The starting design is a 72-residue minibinder with three helices, modelled against a RimJ/RimL family protein N-acetyltransferase from Actinomadura.

Target sequence: MIKNSSRRMRLVEMTPQAMSALAAGDTATASAEAGVPLTEHFVGDGLRALWRYRAGLRETAPDRPQGRVWAVVSEPEGVVVGHGGFQAPPDDEGTIEISYSVDPAARRQGWGKVIATELLHRAADEGARTVRASVAPDNTASLAVITALGFHRTGERWDEEDGRELVFERLAHP

Starting design: SARSVPLTPEQREKARELLRRLRQLMKQLAAAGPGDRAEIDRQIDAVIKELIRRFAGSAEVPRKTGKILERQ

Predicted structure:
């Protein structure tokens, strides 16, 4: 049986043009811009607003590393299996928050761990000391991923729109 | 280089307000006829400029919008 750790992928950074197309719900134009077949998962209602914000941020503050998001493409299949990125630059304590999402059709195949692992490497490249992930208590798949990657619980937060989330952190460098 | 900054409760409430308005405008744009798109786009740009002016560097703005994706 072939181990999941041999899974290969590449990251394709979303450009402001691709983000603007996604904000319009135009998956075809966004795919042409990105050079990969982006999926419906990229244009959900909440995501379209986020893409518009990220595109504006890149245009208004191009020197800032904020809003960096990558599409995740399986190799050799060339299938877009999700996206991931950073919520903001590292804070005053050197902590950066990651976010990722696995396309529904690609779930339960180990992609969450692969994406989160790559984001850990890139967090170190961004100069972060610590990496944070915020996870809803009922998101058992993500809890399993970050726990396997050595994150430890440091707290929780509450938001009237998002409910309760558990906050996990680990060092960016082993 | 840029650093993220935590929001105060007042800033968080303002961010929620602006994000709700942004989502509403995005829905209006999707339903709009050609004659209305330019005005709706202008309003969206204004909200985005305000979000950036007030909250650039905060993880909370993208976190609040992105959480819809993380749930199954």
């Amino acid at each position: 049986m072939i181990k999941n750790s041999s899974r290969r992928m590449r990251l394709v950074e979303m450009t402001p043009q691709a983000m603007s197309a996604l904000a319009a719900g135009d998956t075809a134009t966004a795919s042409a811009e990105a050079g990969v077949p982006l999926t419906e998962h990229f244009v959900g209602d909440g995501l379209r607003a986020l893409w518009r914000y990220r595109a504006g941020l890149r245009e208004t503050a191009p020197d800032r590393p904020q809003g960096r998001v990558w599409a995740v493409v399986s190799e050799p299949e060339g299938v877009v299996v999700g996206h991931g990125g950073f919520q903001a630059p590292p804070d005053d304590e050197g902590t950066i928050e990651i976010s990722y999402s696995v396309d529904p059709a690609a779930r339960r195949q180990g992609w969450g761990k692969v994406i989160a692992t790559e984001l850990l490497h890139r967090a170190a490249d961004e100069g972060a000391r610590t990496v944070r992930a915020s996870v809803a208590p009922d998101n058992t798949a993500s809890l399993a991923v970050i726990t396997a990657l050595g994150f430890h619980r440091t707290g929780e937060r509450w938001d009237e729109e998002d409910g309760r989330e558990l906050v996990f952190e680990r060092l960016a460098h082993p | 280089s840029a650093r993220s900054v935590p929001l105060t409760p007042e800033q968080r409430e303002k961010a929620r307000e602006l994000l709700r308005r942004l989502r509403q405008l995005m829905k209006q744009l999707a339903a709009a006829g050609p004659g209305d798109r330019a005005e709706i786009d202008r309003q969206i740009d204004a909200v985005i400029k305000e979000l950036i002016r007030r909250f650039a560097g905060s993880a909370e703005v993208p976190r609040k919008t992105g959480k819809i994706l993380e749930r199954q």

The binder's second helix lies along a target helix, with I48 and I52 against the target's Y53. Its third helix offers R63, K64 and K67 to the target's acidic E97, D159 and E165, while its N-terminal tail rests near the target's R64 and P89. All structures and effects here are computed predictions rather than measurements. Each step modifies the incumbent, the best design so far.

## Step 1: F55M/K67Q

F55M/K67Q comes out behind in the prediction. Loop residue M55 meets the target's Y53 more fully than phenylalanine did, but neutral Q67, in the third helix, exchanges a salt bridge with target E165 for contact with S99. The pose shifts and binder K64 loses its bridge too, so the weakened charge pairing may be the cost.

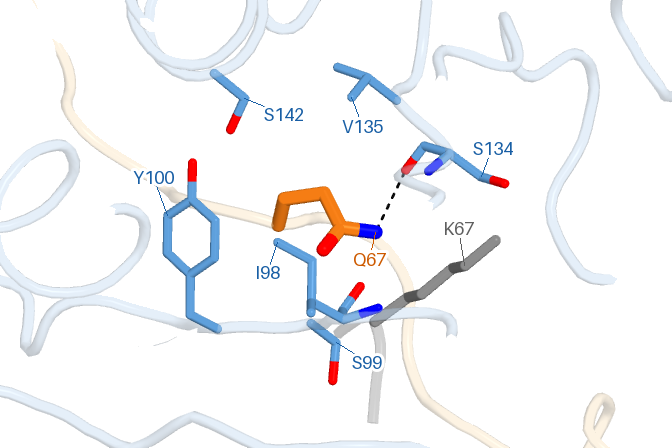
K67Q near target S99, Y100 and S134, with the old side chain gray, the new one orange and target residues blue. Each close-up shows one of several predicted models, with close polar atoms joined by dashes; some don't hold up in repeat predictions, and the text doesn't count them.

## Step 2: I44F/I52W

With I44F/I52W, both in the second helix, the modelled interaction gets weaker. F44 moves from the target's R52 to A49. W52 hydrogen-bonds to the backbone of target Y53 but loses T60. The shifted pose suggests that these large rings fit awkwardly between the helices.

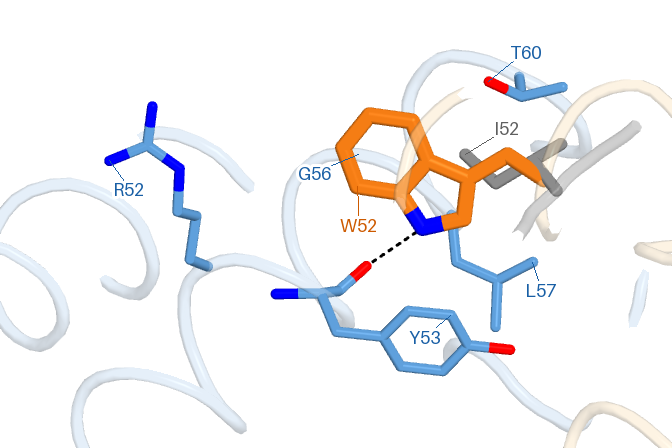
I52W beside target Y53, G56, L57 and T60.

## Step 3: A2N/G57D/G66N

A2N/G57D/G66N is predicted to bind far better and becomes the incumbent. In the tail, N2 adds a hydrogen bond to target D63. Both glycines had only grazed the target. Now loop residue D57 forms a salt bridge with target R64, and N66, in the third helix, hydrogen-bonds to target Q87 and S99. Supplying polar partners plausibly helps, though the pose shifts and no replacement can take sole credit.

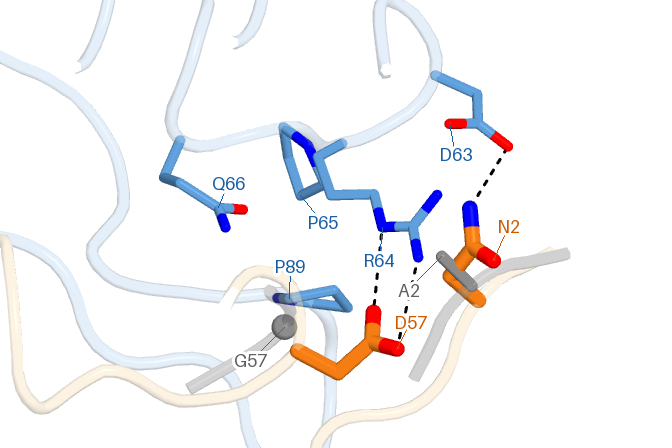
A2N and G57D near target D63, R64 and P89.

## Step 4: I52V/R63Y

I52V/R63Y is a far poorer predicted binder. The shorter V52 loses touch with target G56. In the third helix, R63 had paired with the target's E97 while sitting near its like-charged R157; Y63 instead lies against target L50 and Y53. Binder A59 and V61 also lose contacts, so the disturbance spreads along that helix.

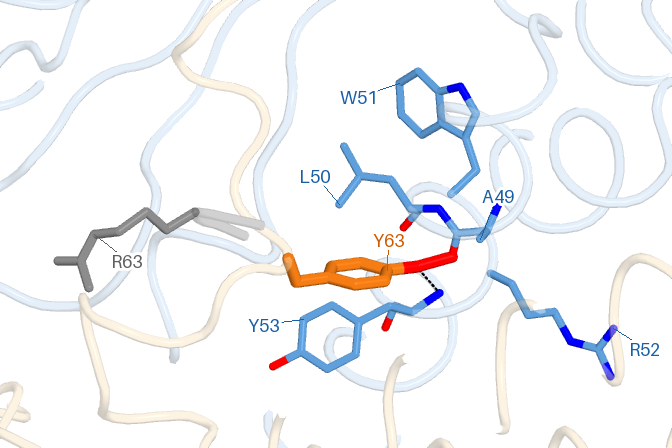
R63Y near target A49, L50 and Y53.

## Step 5: R63Y/R71K

R63Y/R71K falls far behind in the prediction. Near the C-terminus, K71 keeps arginine's backbone hydrogen bond to target R107. Y63 leaves the target's E97 and hydrogen-bonds to the backbone of G46 and L50, while binder A59 and P62 lose target Q87. That rearrangement looks the likelier cause.

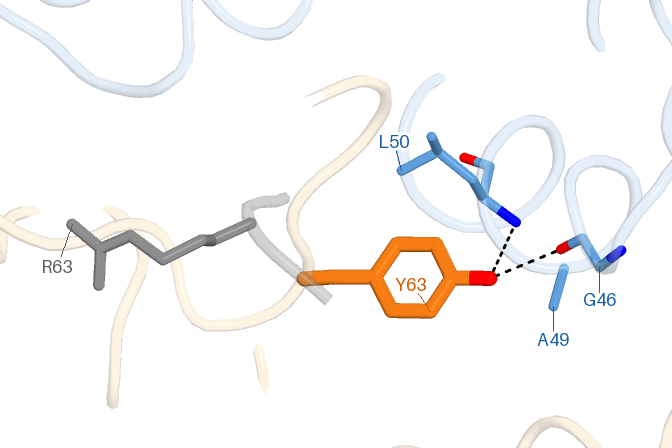
R63Y beside target G46, A49 and L50.

## Step 6: N2Y/L22R/L69A

N2Y/L22R/L69A is less likely to bind, by the model. Y2 still touches target D63 but without the hydrogen bond, and A69 retains its backbone bonds to target Y100 and V102. In the first helix, R22 gives up leucine's nonpolar contact with target A49. That helix also loses its salt bridges to target D159 and E161, which may contribute.

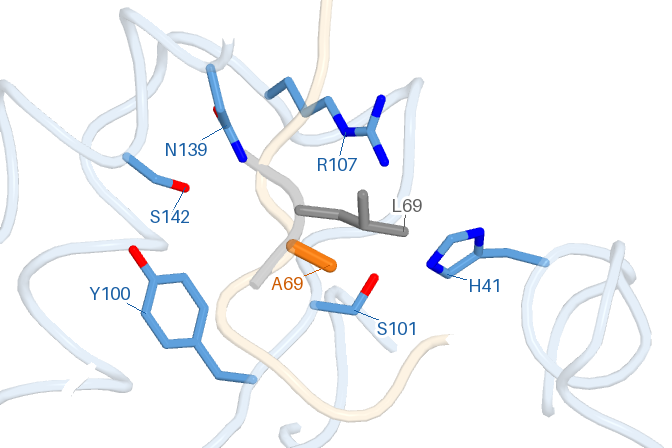
L69A near target Y100, S101 and N139.

## Step 7: A59H/I68F

The modelled interaction gets much weaker with A59H/I68F, both in the third helix. H59 only brushes target Q87, where alanine sat snugly. F68 abandons the target's S99, Y100 and A133 for L47. The pose shifts, perhaps because neither ring fits the space its predecessor occupied.

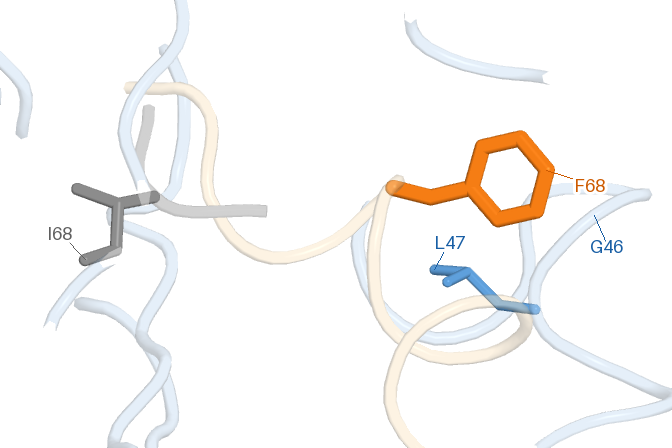
I68F beside target G46 and L47.

## Step 8: N2S/R63L

N2S/R63L is predicted to bind worse. The shorter S2 loses the hydrogen bond to target D63 and scarcely reaches the surface. L63, unable to form a salt bridge, leaves target E97 for L50 and Y53. Its new nonpolar contacts apparently do not make up for the losses.

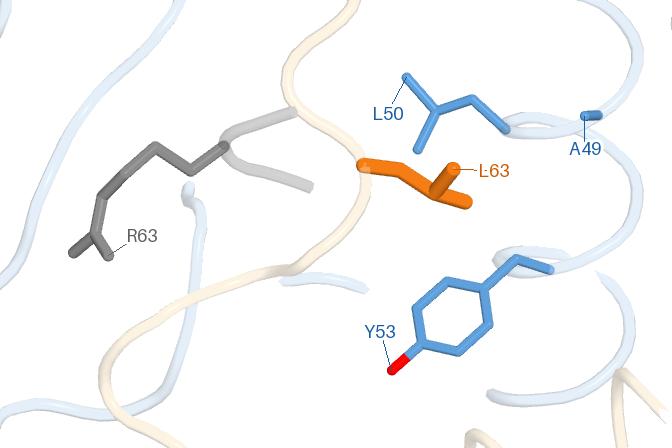
R63L near target A49, L50 and Y53.

## Step 9: E13D/R16K/I52P

E13D/R16K/I52P comes out far behind in the prediction. The first-helix replacements change little: position 13 has no stable contact either way, and K16 preserves the bridge to target D159. P52, however, loses target Y53, G56 and L57 and touches only T60. Proline lacks a backbone NH and tends to distort helices, making it the main suspect.

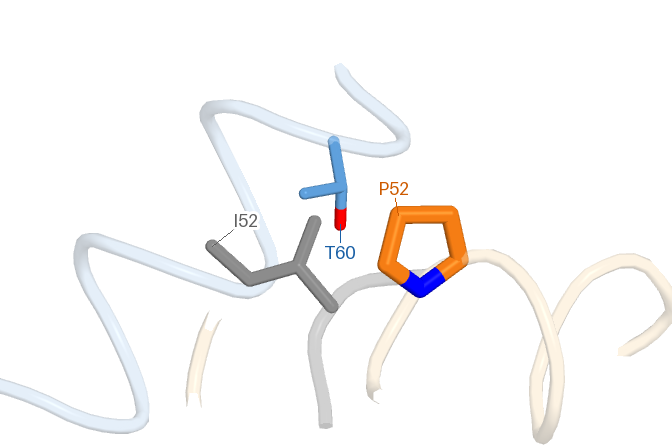
I52P beside target T60.

## Step 10: R63Y/L69K

R63Y/L69K is a poorer predicted binder. Y63 finds no lasting partner in place of target E97. K69 loses leucine's contact with target S101 and the backbone bonds to Y100 and V102, and merely skims D162. The added charge thus seems to bring little in return.

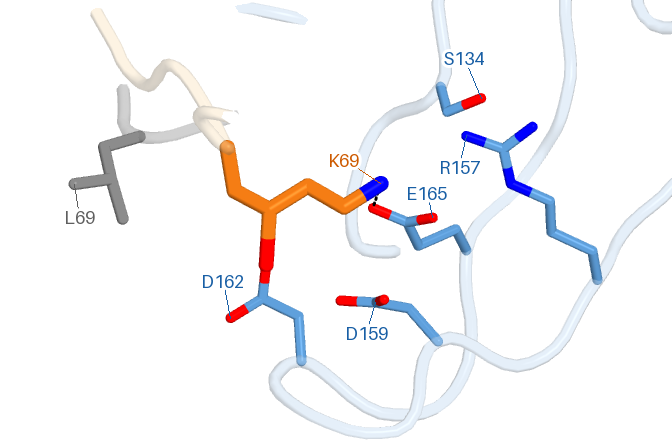
L69K near target D159, D162 and E165.

## Step 11: A59S/R63Y/E70G

For A59S/R63Y/E70G, the modelled interaction gets weaker. S59 moves from target Q87 to D91, Y63 again lacks a consistent contact, and G70 loses glutamate's hold on target V102 and S142. Glycine's flexibility may also loosen the end of the third helix.

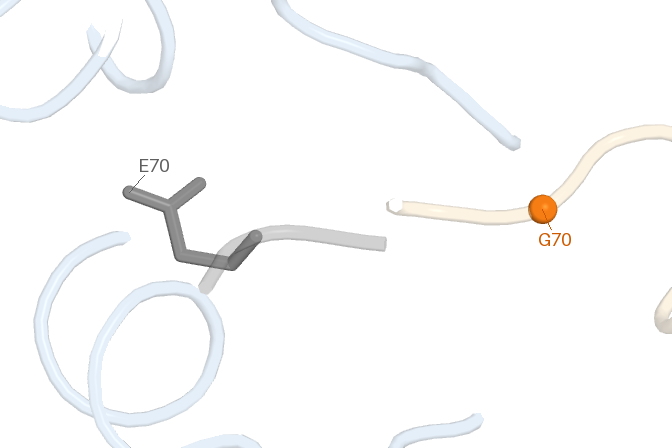
E70G, with no target residue close enough to be drawn.

## Step 12: E60Q/R63Y

E60Q/R63Y is much less likely to bind, by the model. Q60 removes a third-helix negative charge from beside target D159, which should be favorable in principle. But Y63 turns from the target's E97 toward G46 and L50, and binder A59, V61 and P62 lose contacts, probably outweighing any relief.

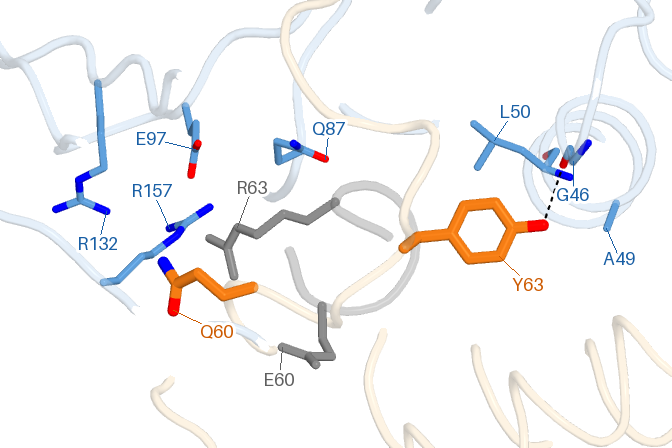
E60Q and R63Y near target L50, Q87, E97 and R157.

## Step 13: A56P/R63Y

A56P/R63Y comes out ahead in the prediction and becomes the incumbent. In the loop before the third helix, P56 makes a backbone hydrogen bond to target R64, where alanine's went to Q66. This time Y63 stays against the target's E97 and hydrogen-bonds to R157, removing arginine's like-charge encounter.

The pose shifts, bringing binder R3 against target G94 and binder positions 67 to 71 onto new partners. Since R63Y accompanied losses in every earlier combination, proline may be stiffening the loop in a way that suits the tyrosine. Neither is tested alone.

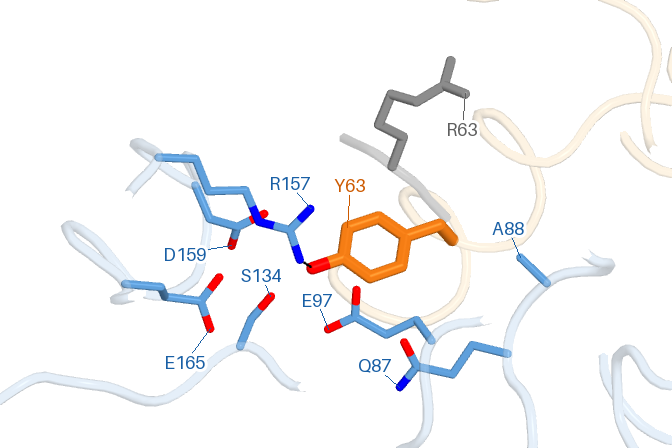
R63Y near target E97, R157 and D159.

## Step 14: A59S/V61A/E70G

A59S/V61A/E70G is predicted to bind far worse. All three lie in the third helix. S59 loses target P89 and D91, while position 61 had little contact to give up. G70 forfeits a salt bridge with target R54 and a hydrogen bond to Q87, plausibly the larger sacrifice.

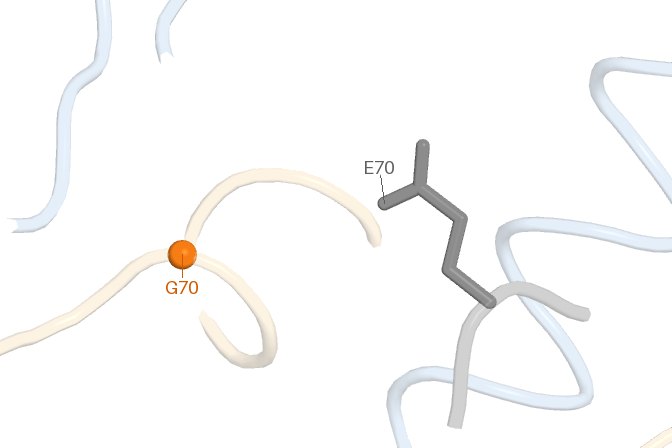
E70G, with no target residue near enough to appear.

## Step 15: N2R/R3Q/K67F

N2R/R3Q/K67F is a much poorer predicted binder. In the tail, R2 loses the hydrogen bond to target R64, and Q3 the one to the backbone of D92. F67 cannot keep lysine's salt bridges with target D162 and E165, and lies against S99. The binder adopts a different pose, possibly because both regions lose polar anchors.

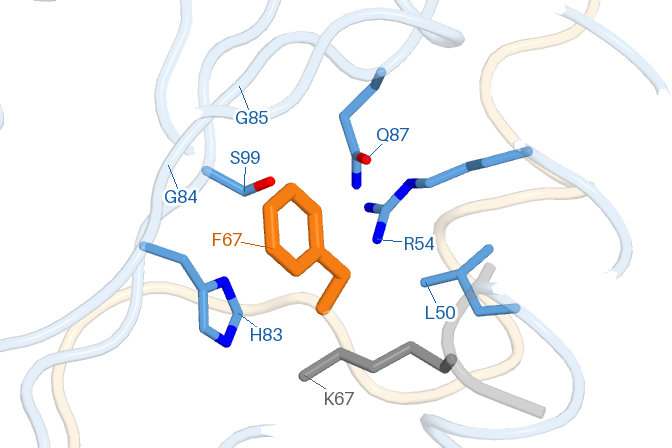
K67F near target L50, Q87 and S99.

## Step 16: M26I/P56M/S58K

With M26I/P56M/S58K, the modelled interaction gets far weaker. First-helix position 26 and loop position 58 are marginal contacts before and after. M56 keeps the backbone bond to target R64 and adds T60 and A61, so local contacts do not explain the drop. The pose shifts and the tail loses hydrogen bonds, consistent with a structural role for proline.

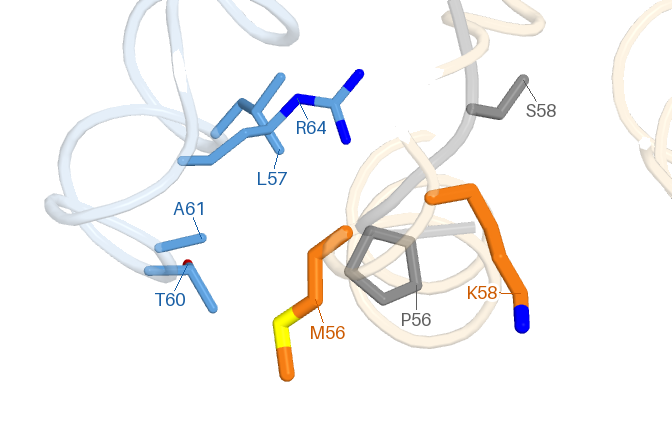
P56M and S58K near target T60, A61 and R64.

## Step 17: V61I/I68V/R71I

V61I/I68V/R71I lands far behind in the prediction. I61 gains fuller contact with target Y53, but V68 loses E161. I71 gives up arginine's hydrogen bond to target E161 and salt bridge with D162. A nonpolar side chain has little to offer that acidic loop, which may explain the shifted pose.

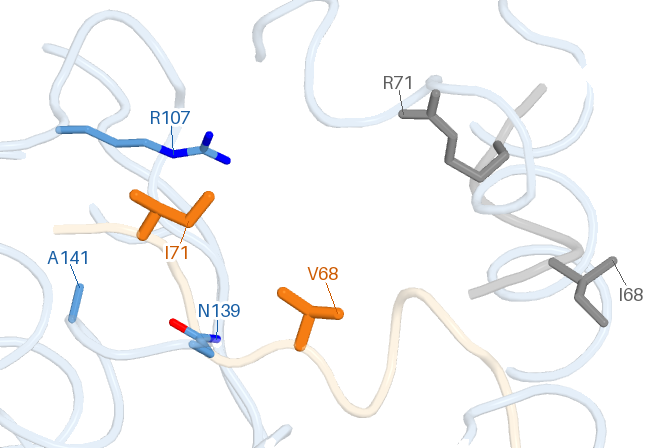
R71I and I68V near target R107, N139 and A141.

## Step 18: D57Q/L69D

D57Q/L69D is far less likely to bind, by the model. Neutral Q57 loses the salt bridge with target R64. D69 leaves the patch of target A49, L50 and Y53 for V102 and S142 in a different pose. A carboxylate is presumably a poor substitute for leucine on that largely nonpolar surface.

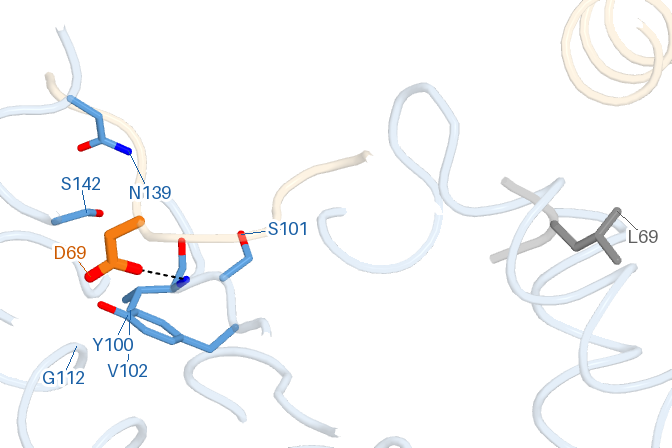
L69D near target Y100, V102 and S142.

## The resulting design

The best design is the incumbent from step 13, carrying A2N/A56P/G57D/R63Y/G66N. It is predicted to bind far better than the start, and its modelled interface is confident.

Final design: SNRSVPLTPEQREKARELLRRLRQLMKQLAAAGPGDRAEIDRQIDAVIKELIRRFPDSAEVPYKTNKILERQ

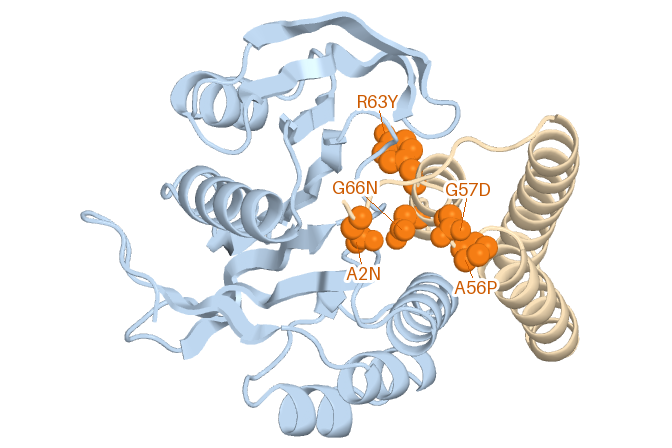
The final complex, with the target pale blue, the binder pale orange and side chains that differ from the start as orange spheres.

## What this target wants

The predictions favor aliphatic side chains, binder I48, I52 and L69, around the target's Y53, bordered by matched charges. Acidic binder residues meet the target's arginines: D41 and D45 with R52, D57 with R64, and E70 with R54. Basic K67 and R71 meet the target's acidic patch around D162.

They also favor hydrogen-bonding groups at binder positions 2, 3 and 66, alanine at 59, and tyrosine at 63 when paired with proline at 56.

Designs fare worse in the model when they replace I52 with tryptophan, valine or proline, remove the charge at 57, 67, 70 or 71, or put a charge at 69. Because every replacement comes with others, and the pose often moves, these preferences are inferences from combinations.